The target is a DUF5085 family protein from Exiguobacterium, and the chain used here may represent a single domain of it.

Target sequence: MGKEKSNEKTEQTTQDVSGTTQYVSINEYIESMVAQEFSFISFEKEVENNELITTVTFSVDNILSPKFTSTEQQFYWSVQLPTSLFEKVSDVPEPVMFVPVSGEELTNSEREKSRYANFYRIQQRFEVSEEHVAEVEELIQKKDSGYAFKLHDENYEEAFVFVDLESFVNID

The site is a stretch of strand with helices and loops around it, and the binder set against it is a 78-residue minibinder.

Starting binder sequence: MRRRREDIEEAKRRLRDPLDAAGGNPSYGLALPANVADYELDEDELEEVLELVDERLPAFSEEQRERVKDQIRKLFAR

Predicted starting complex, target first:
């Protein structure tokens, strides 16, 4: 979130109360992260205006959620497409930051499905050439174990992977 | 070689905890930290690491275990 690099003098006092919550790299807690800290609510896929749009909504437990807020370095998320679908996409977006979501923006069913109350959403748009749109629309209707959900560090390098994203959503 | 064996064992150690956290139960799903692949392993060494998937996820189907192995291979290949 905030960028401290604009600080020209170390003693500008208005800058920092956040010193009590030390900024922590995502890499410092990757080894201890487990799938159970996440509750996947929905994974939506649609094609619109020659784009494949993927939207993942999930929640995170009360221990992990503050760590995401306290991380000084940026981290990003992406959806990995199955090979058959990836071959039909003409441009792959960069990983994106999540957006916090109010529980009031969720349906009652979504809230009841969620194990936790700290909600987040990720949306990516993959460019699809017009000749492939119909096939992509067909492929996204099928269940496919080849989707994955990935966390990336500040250099876009993969840090954590949820294998078979649709299985996480269907179970939860 | 001493350093090669150490790397294989450390890769297994890092992989073991995520696999055990799934508890062999596909209902909990599987997530992997990318640092399991911080080691340079040759093909035979990687296959030894991948055997752990079969050992620790007996309740997963063969298709599910192969998907897990493919994802681990991708992590090592970058």
């Amino acid at each position: 979130m905030g960028k401290e690099k604009s600080n020209e003098k170390t003693e500008q006092t208005t800058q920092d109360v956040s010193g009590t919550t030390q900024y922590v790299s995502i890499n410092e807690y990757i080894e201890s992260m487990v799938a159970q800290e996440f509750s996947f609510i929905s994974f939506e896929k649609e094609v619109e205006n020659n784009e494949l749009i993927t939207t993942v909504t999930f929640s995170v437990d009360n221990i992990l959620s503050p760590k995401f807020t306290s991380t000084e370095q940026q981290f990003y998320w992406s959806v990995q497409l199955p090979t058959s679908l990836f071959e039909k996409v003409s441009d792959v977006p960069e990983p994106v930051m999540f957006v916090p979501v109010s529980g009031e923006e969720l349906t009652n069913s979504e809230r009841e499905k969620s194990r936790y109350a700290n909600f987040y959403r990720i949306q990516q748009r993959f460019e699809v050439s017009e000749e492939h749109v119909a096939e992509v629309e067909e492929l996204i209707q099928k269940k496919d174990s080849g989707y994955a959900f990935k966390l990336h560090d500040e250099n876009y390098e993969e840090a954590f992977v949820f294998v078979d994203l649709e299985s996480f959503v269907n179970i939860d | 070689m001493r350093r090669r064996r150490e790397d294989i064992e450390e890769a297994k150690r890092r992989l073991r905890d995520p696999l055990d956290a799934a508890g062999g139960n596909p209902s909990y799903g599987l997530a992997l930290p990318a640092n399991v692949a911080d080691y340079e392993l040759d093909e035979d060494e990687l296959e030894e690491v991948l055997e752990l998937v079969d050992e620790r996820l007996p309740a997963f189907s063969e298709e599910q275990r192969e998907r897990v192995k493919d994802q681990i291979r991708k992590l090592f290949a970058r």

All structures and outcomes described here come from computation rather than measurement. The target strand from Ala159 to Val163 offers backbone hydrogen bonds and hydrophobic side chains, while its surroundings mix nonpolar residues, such as Ile30 and Ile171, with polar ones, such as Glu31, Gln80 and Ser145. In the starting design, binder residues Leu30, Leu32 and Ala34 pair with this strand backbone to backbone, and the binder's first and fourth helices add side-chain contacts.

Round 1 introduces p.Lys74Arg, and predicted affinity rises. In the binder's fourth helix, Lys74 only grazes target Gln80, whereas arginine packs against it. The charge is unchanged, so the gain plausibly comes from the longer reach and flat guanidinium group of arginine. The replacement is carried forward.

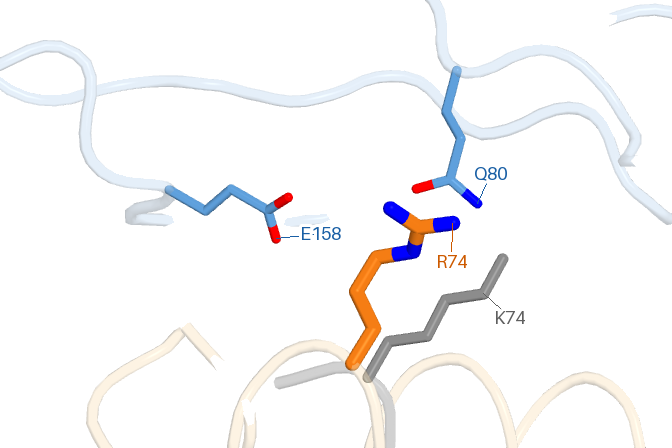
Close-up of p.Lys74Arg with target Gln80 and Glu158, showing the old side chain in gray, the new one in orange and target residues in blue. In every panel, a dashed line is a polar contact in that particular model; the description keeps to bonds found in a majority of the models.

In round 2, p.Ser27Arg leaves predicted affinity about the same. Ser27, in the binder's second helix, lightly brushes target Ser167 and Ile171, and arginine brushes only Ser167. Binder Leu32 also stops packing against target Val163. The longer side chain finds no firm partner in this variant, which is set aside.

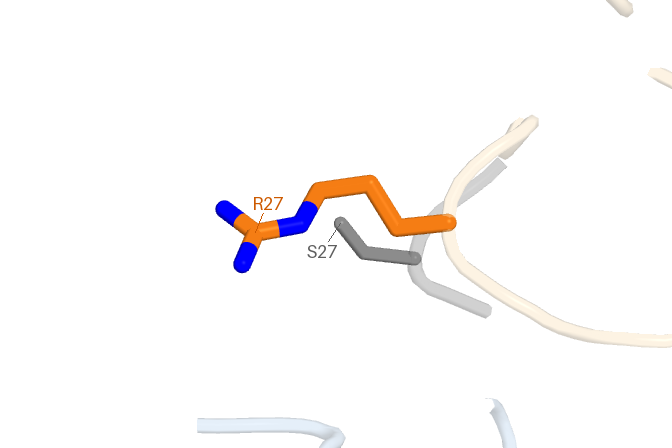
Close-up of p.Ser27Arg, with no target residue near enough to be drawn.

The replacement in round 3, p.Gly29Phe, is predicted to be severely damaging. Gly29 of the binder's second helix lies in faint contact with target Ser167, Phe168 and Ile171, and with phenylalanine the binder cannot be placed reliably. Although the neighborhood is partly hydrophobic, the helix probably approaches too closely to leave room for a ring. Gly29 stays.

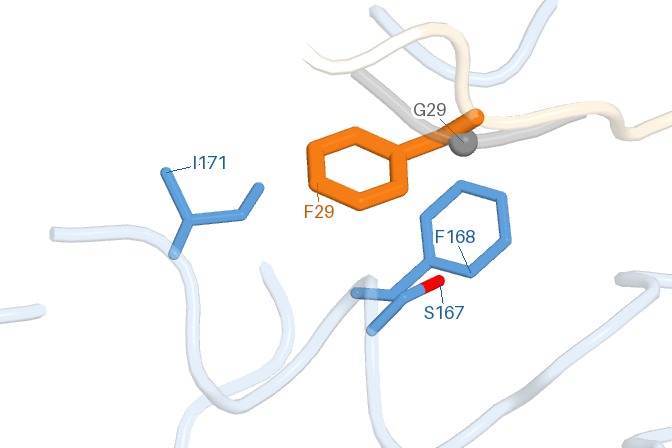
Close-up of p.Gly29Phe with target Ser167, Phe168 and Ile171.

Round 4 tests p.Pro18Arg + p.Ser27Arg, and predicted affinity rises sharply. Pro18, in the binder's first helix, has no stable target contact, but Arg18 hydrogen-bonds to the backbone of target Met33 and lies against target Phe160. Binder Arg27 now rests on target Ile171, while binder Leu32 again loses its packing with target Val163. Since p.Ser27Arg alone made little difference, the comparison points to Arg18, possibly helped by Arg27. Its long side chain can both cover an aromatic surface and donate a hydrogen bond. Both replacements join Arg74 in the best design so far.

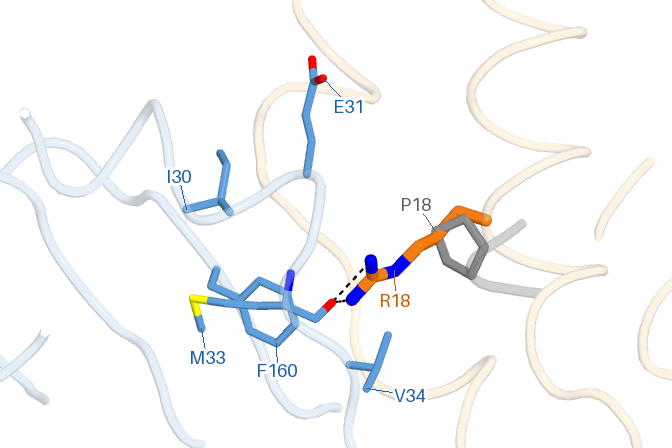
Close-up of p.Pro18Arg with target Ile30, Glu31, Met33, Val34 and Phe160.

With p.Leu32Arg + p.Arg74Lys in round 5, predicted affinity falls steeply. Binder Leu32 pairs its backbone with target Val161, and binder Arg74 leans on target Gln80, but the variant has no dependable pose. It undoes the gain of round 1 and brings a charge toward the target's valines. Either may contribute, and neither is kept.

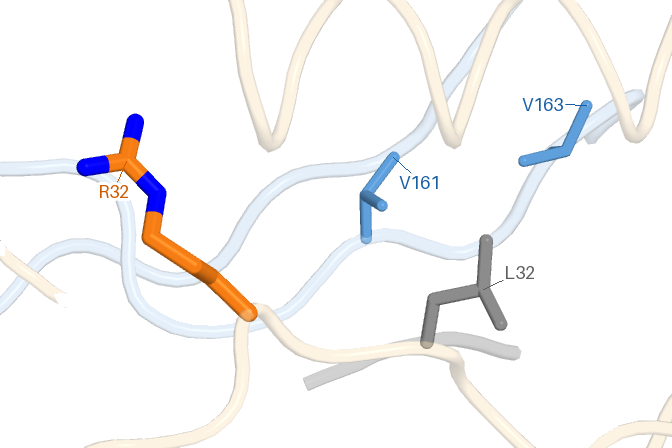
Close-up of p.Leu32Arg with target Val161 and Val163, the variant laid onto the earlier design's pose.

Round 6 combines p.Tyr28Val + p.Ala31Phe, a pair predicted to be strongly damaging. Tyr28, in the binder's second helix, packs against target Gln36, whereas valine makes no lasting contact. In the binder's strand, Ala31 fits against target Ala35, Phe160 and Phe162, and phenylalanine retains only the aromatic partners. The binder shifts, separating its Arg18, Pro33 and Asn35 from target Met33, Ile30 and Glu31, respectively. Crowding at position 31 and lost packing at position 28 are both reasonable explanations, and the pair is dropped.

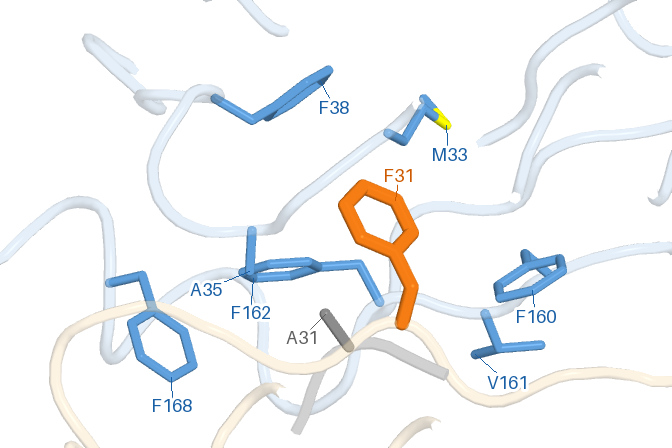
Close-up of p.Ala31Phe with target residues including Ala35, Phe160 and Phe162.

In round 7, p.Leu32Met + p.Gln71Ser brings a large fall in predicted affinity. Met32 preserves the backbone bond to target Val161. Gln71, in the binder's fourth helix, hydrogen-bonds to target Gln80 and covers target Val161 and Val163, while serine reaches only Val163. Binder Arg74 gains a bond to the backbone of target Leu81, and binder Arg67 comes away from target Gly146. Serine may be too short, but its effect cannot be separated from that of methionine. Neither is retained.

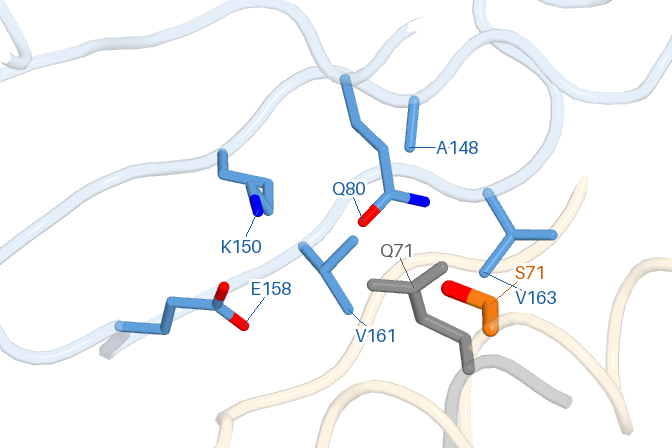
Close-up of p.Gln71Ser with target residues including Gln80, Val161 and Val163.

Round 8 makes the single replacement p.Pro33Ser, and predicted affinity falls markedly. Pro33, in the binder's strand, sits against target Ile30 and Phe160. In a shifted pose, serine instead hydrogen-bonds to target Ser167 and contacts target Phe168. Binder Ala34 loses its pairing with target Ala159, and binder Arg18 and Ala31 lose their links to target Met33 and Ala35. The rigid, nonpolar ring appears to help hold the strand in register, and it is kept.

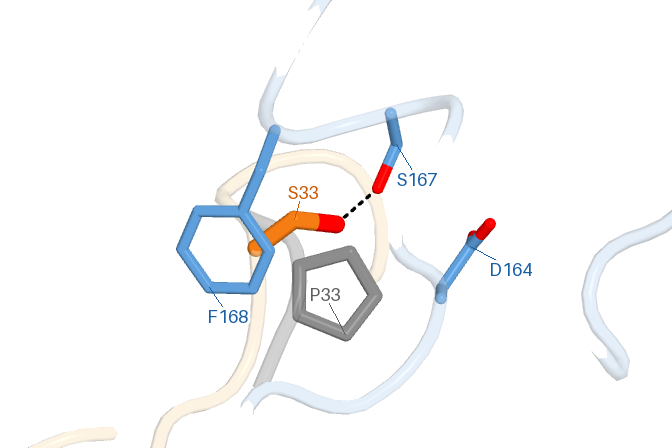
Close-up of p.Pro33Ser with target Asp164, Ser167 and Phe168, the old binder laid onto the new pose.

The pair in round 9, p.Leu30Lys + p.Leu32Gln, is predicted to be highly damaging. The two binder leucines form backbone bonds with target Val163 and Val161, and without them no trustworthy pose emerges. Lysine and glutamine could in principle make the same bonds, which suggests that the side chains matter, perhaps by supporting the binder's fold or suiting the nonpolar surroundings. Both leucines remain.

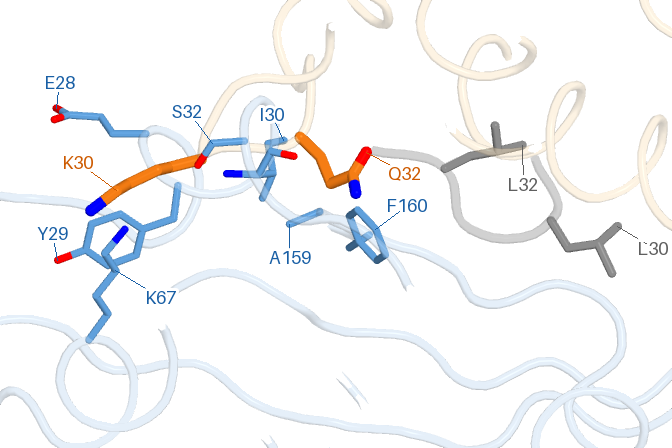
Close-up of p.Leu30Lys + p.Leu32Gln with target residues including Ile30, Ala159 and Phe160, the variant laid onto the earlier design's pose.

Round 10 tries p.Tyr28Met, and predicted affinity falls by a wide margin. Methionine does not take over the tyrosine's contact with target Gln36 or find another. Packing is also lost between binder Ala31 and target Ala35, and between binder Gln71 and target Val161. The broad aromatic ring may steady the binder beyond its own contact, a reading consistent with the valine variant of round 6. Tyr28 is retained.

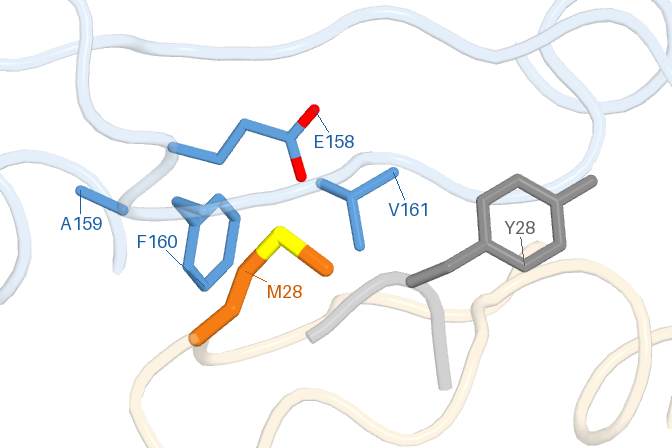
Close-up of p.Tyr28Met with target Glu158, Ala159, Phe160 and Val161, the old binder laid onto the new pose.

In round 11, p.Asn35Gln + p.Arg74Ser is predicted to be very damaging. Asn35, in the loop after the binder's strand, hydrogen-bonds to target Glu31, and binder Arg74 packs against target Gln80. Neither new residue holds a steady contact. With both interactions removed at once, this round alone cannot apportion the loss, and the variant is discarded.

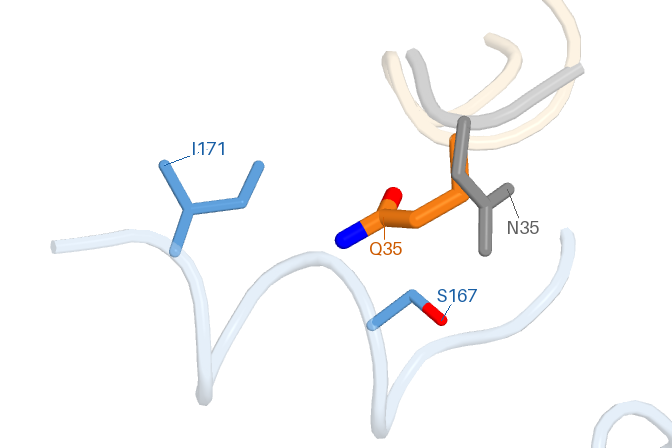
Close-up of p.Asn35Gln with target Ser167 and Ile171, the old binder laid onto the new pose.

Round 12 brings p.Arg18Lys, which is predicted to be tolerated, with little change. Lysine gives up the arginine's contacts with target Met33 and Phe160 and hydrogen-bonds to the backbone of target Glu31. A long, positively charged donor that reaches this stretch of backbone therefore seems sufficient. The best design so far keeps Arg18.

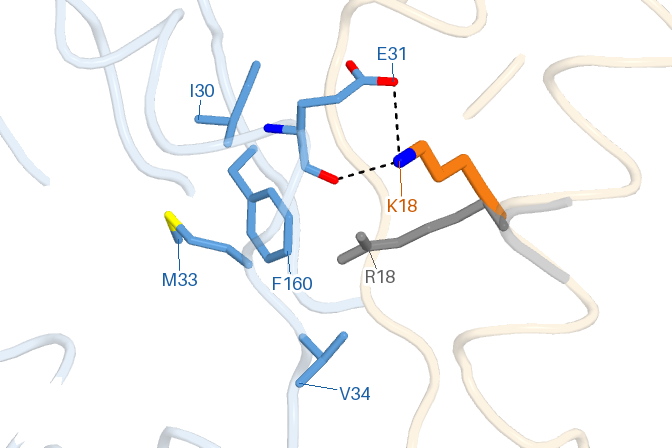
Close-up of p.Arg18Lys with target Ile30, Glu31, Met33, Val34 and Phe160.

With p.Arg27Ser + p.Gln71Asn in round 13, predicted affinity holds roughly level. Binder Ser27 only skims target Ile171, and binder Asn71 keeps target Val163 while losing Gln80 and Val161. Binder Arg74 forms a salt bridge with target Glu158, though it also nears the like charge of target Lys150. The new bridge may offset the lost contacts. The best design so far is unchanged.

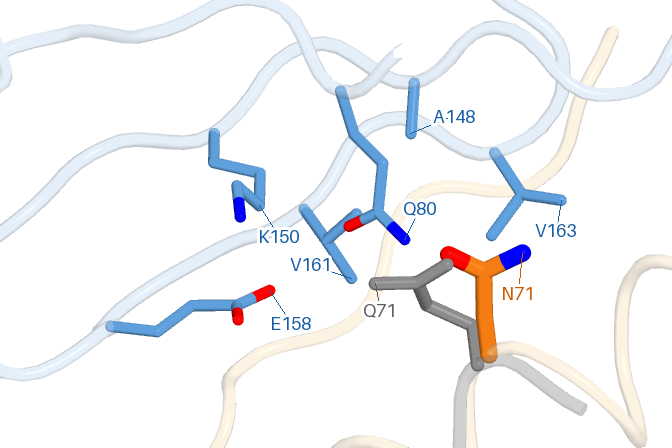
Close-up of p.Gln71Asn with target residues including Gln80, Lys150, Glu158 and Val163.

Round 14 applies p.Arg27Ser + p.Pro33Ala, and predicted affinity falls heavily. Before the change, binder Arg27 touches target Ile171 and binder Pro33 meets target Ile30 and Phe160; afterward, the binder's position is uncertain. Ser27 is compatible with binding in other modelled variants, so loss of the proline is the likelier cause, as round 8 also suggests. Neither replacement is adopted.

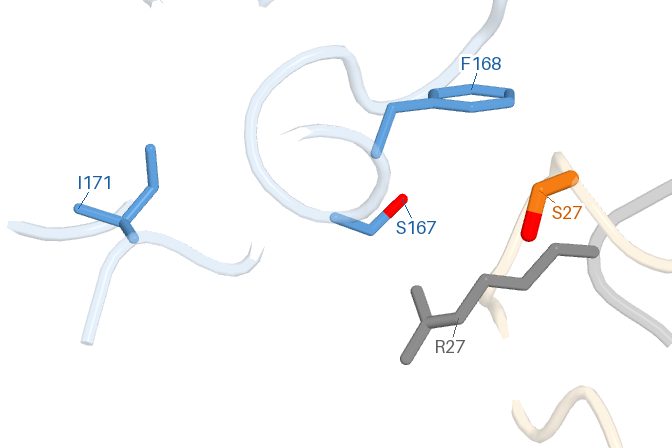
Close-up of p.Arg27Ser with target Ser167, Phe168 and Ile171.

In round 15, p.Gln71His is predicted to be severely damaging. The glutamine's contacts with target Gln80, Val161 and Val163 disappear, histidine finds no stable partner, and the binder adopts a different pose. A stiff imidazole ring may be unable to lie across the valines while reaching Gln80. Gln71 stays.

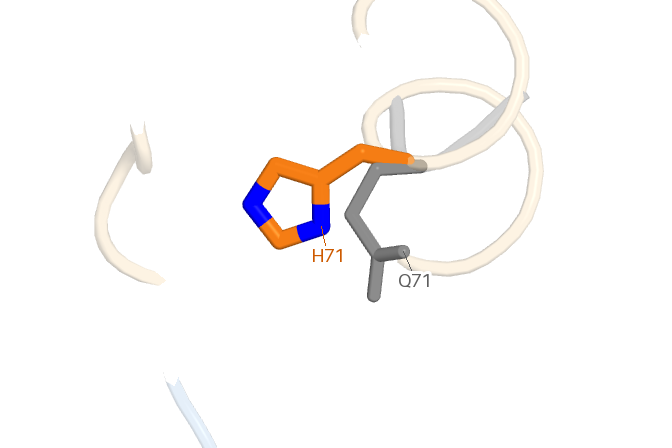
Close-up of p.Gln71His, the old binder laid onto the new pose, with no target residue near enough to be drawn.

Round 16 examines p.Asn35Gln alone, and predicted affinity is essentially unchanged. Glutamine trades the hydrogen bond to target Glu31 for packing against target Ile30, while binder Arg14 picks up Glu31 in a salt bridge. This tolerance implicates p.Arg74Ser, alone or in combination, in the loss seen in round 11. The replacement is not carried forward.

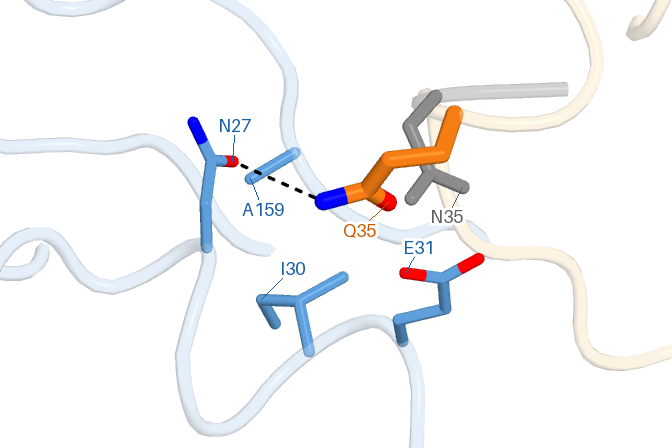
Close-up of p.Asn35Gln with target Asn27, Ile30, Glu31 and Ala159.

With p.Pro33Val in round 17, predicted affinity falls greatly. The proline's seat on target Ile30 and Phe160 gives way to a complex that cannot be modelled with confidence. Valine is nonpolar and similar in size, so hydrophobicity alone seems insufficient, and the ring's shape or its restraint on the backbone probably matters. Pro33 remains.

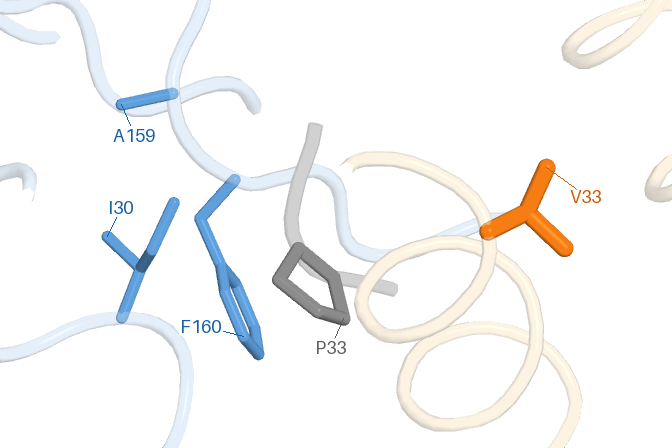
Close-up of p.Pro33Val with target Ile30, Ala159 and Phe160, the variant laid onto the earlier design's pose.

Round 18 takes p.Gln71Asn by itself, and it is predicted to be strongly damaging. Glutamine spans target Gln80, Val161 and Val163, whereas the shorter amide yields no reliable pose and is not kept. Length cannot be the whole reason, because the same replacement is tolerated alongside Ser27 in round 13. The contacts do not explain this dependence on position 27.

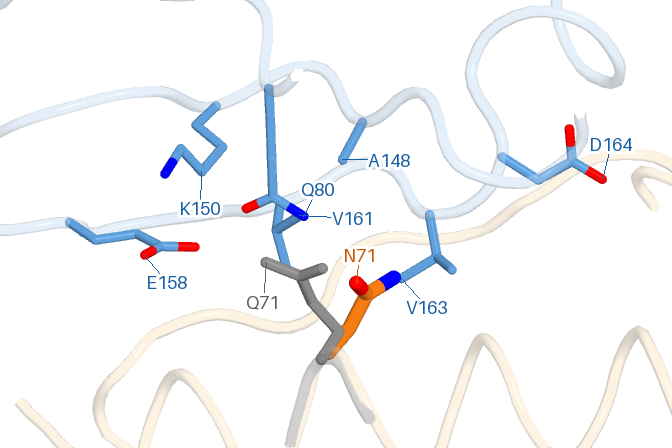
Close-up of p.Gln71Asn with target residues including Gln80, Val161 and Val163, the variant laid onto the earlier design's pose.

The best design overall is that of round 4, which carries p.Pro18Arg + p.Ser27Arg + p.Lys74Arg. Its predicted affinity is far above that of the start, and its interface is modelled with confidence.

Final binder sequence: MRRRREDIEEAKRRLRDRLDAAGGNPRYGLALPANVADYELDEDELEEVLELVDERLPAFSEEQRERVKDQIRRLFAR

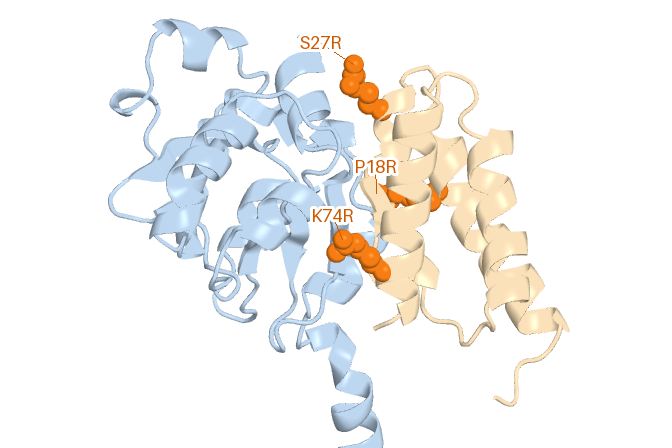
The whole final complex, with the target in pale blue, the binder in pale orange and the side chains that differ from the start as orange spheres.

Against this target, the predictions favor a binder whose Leu30, Leu32 and Ala34 pair with the backbone of target Val163, Val161 and Ala159. Around that pairing they favor Pro33 against target Ile30 and Phe160, the aromatic Tyr28 against target Gln36, and small residues at binder position 29 and probably 31. Replacing that proline or tyrosine, or adding a ring at position 29, is strongly disfavored. Bulk at position 31 and polar replacements for the leucines also look unfavorable, although they appear only in combinations.

On the flanking helices, the predictions favor long side chains with polar tips: arginine or lysine at binder position 18 to reach the target backbone, arginine at 74 against target Gln80, and glutamine at 71 to link Gln80 with the target's valines. Histidine at 71 is best avoided, and asparagine is tolerated only in one context. Binder Glu63, Gln64 and Arg67 add polar contacts with target loops, and binder Val68 and Leu75 add packing, though none of these is varied. Binder positions 27 and 35 appear more permissive, accepting serine or arginine and asparagine or glutamine, respectively, depending on the rest of the design.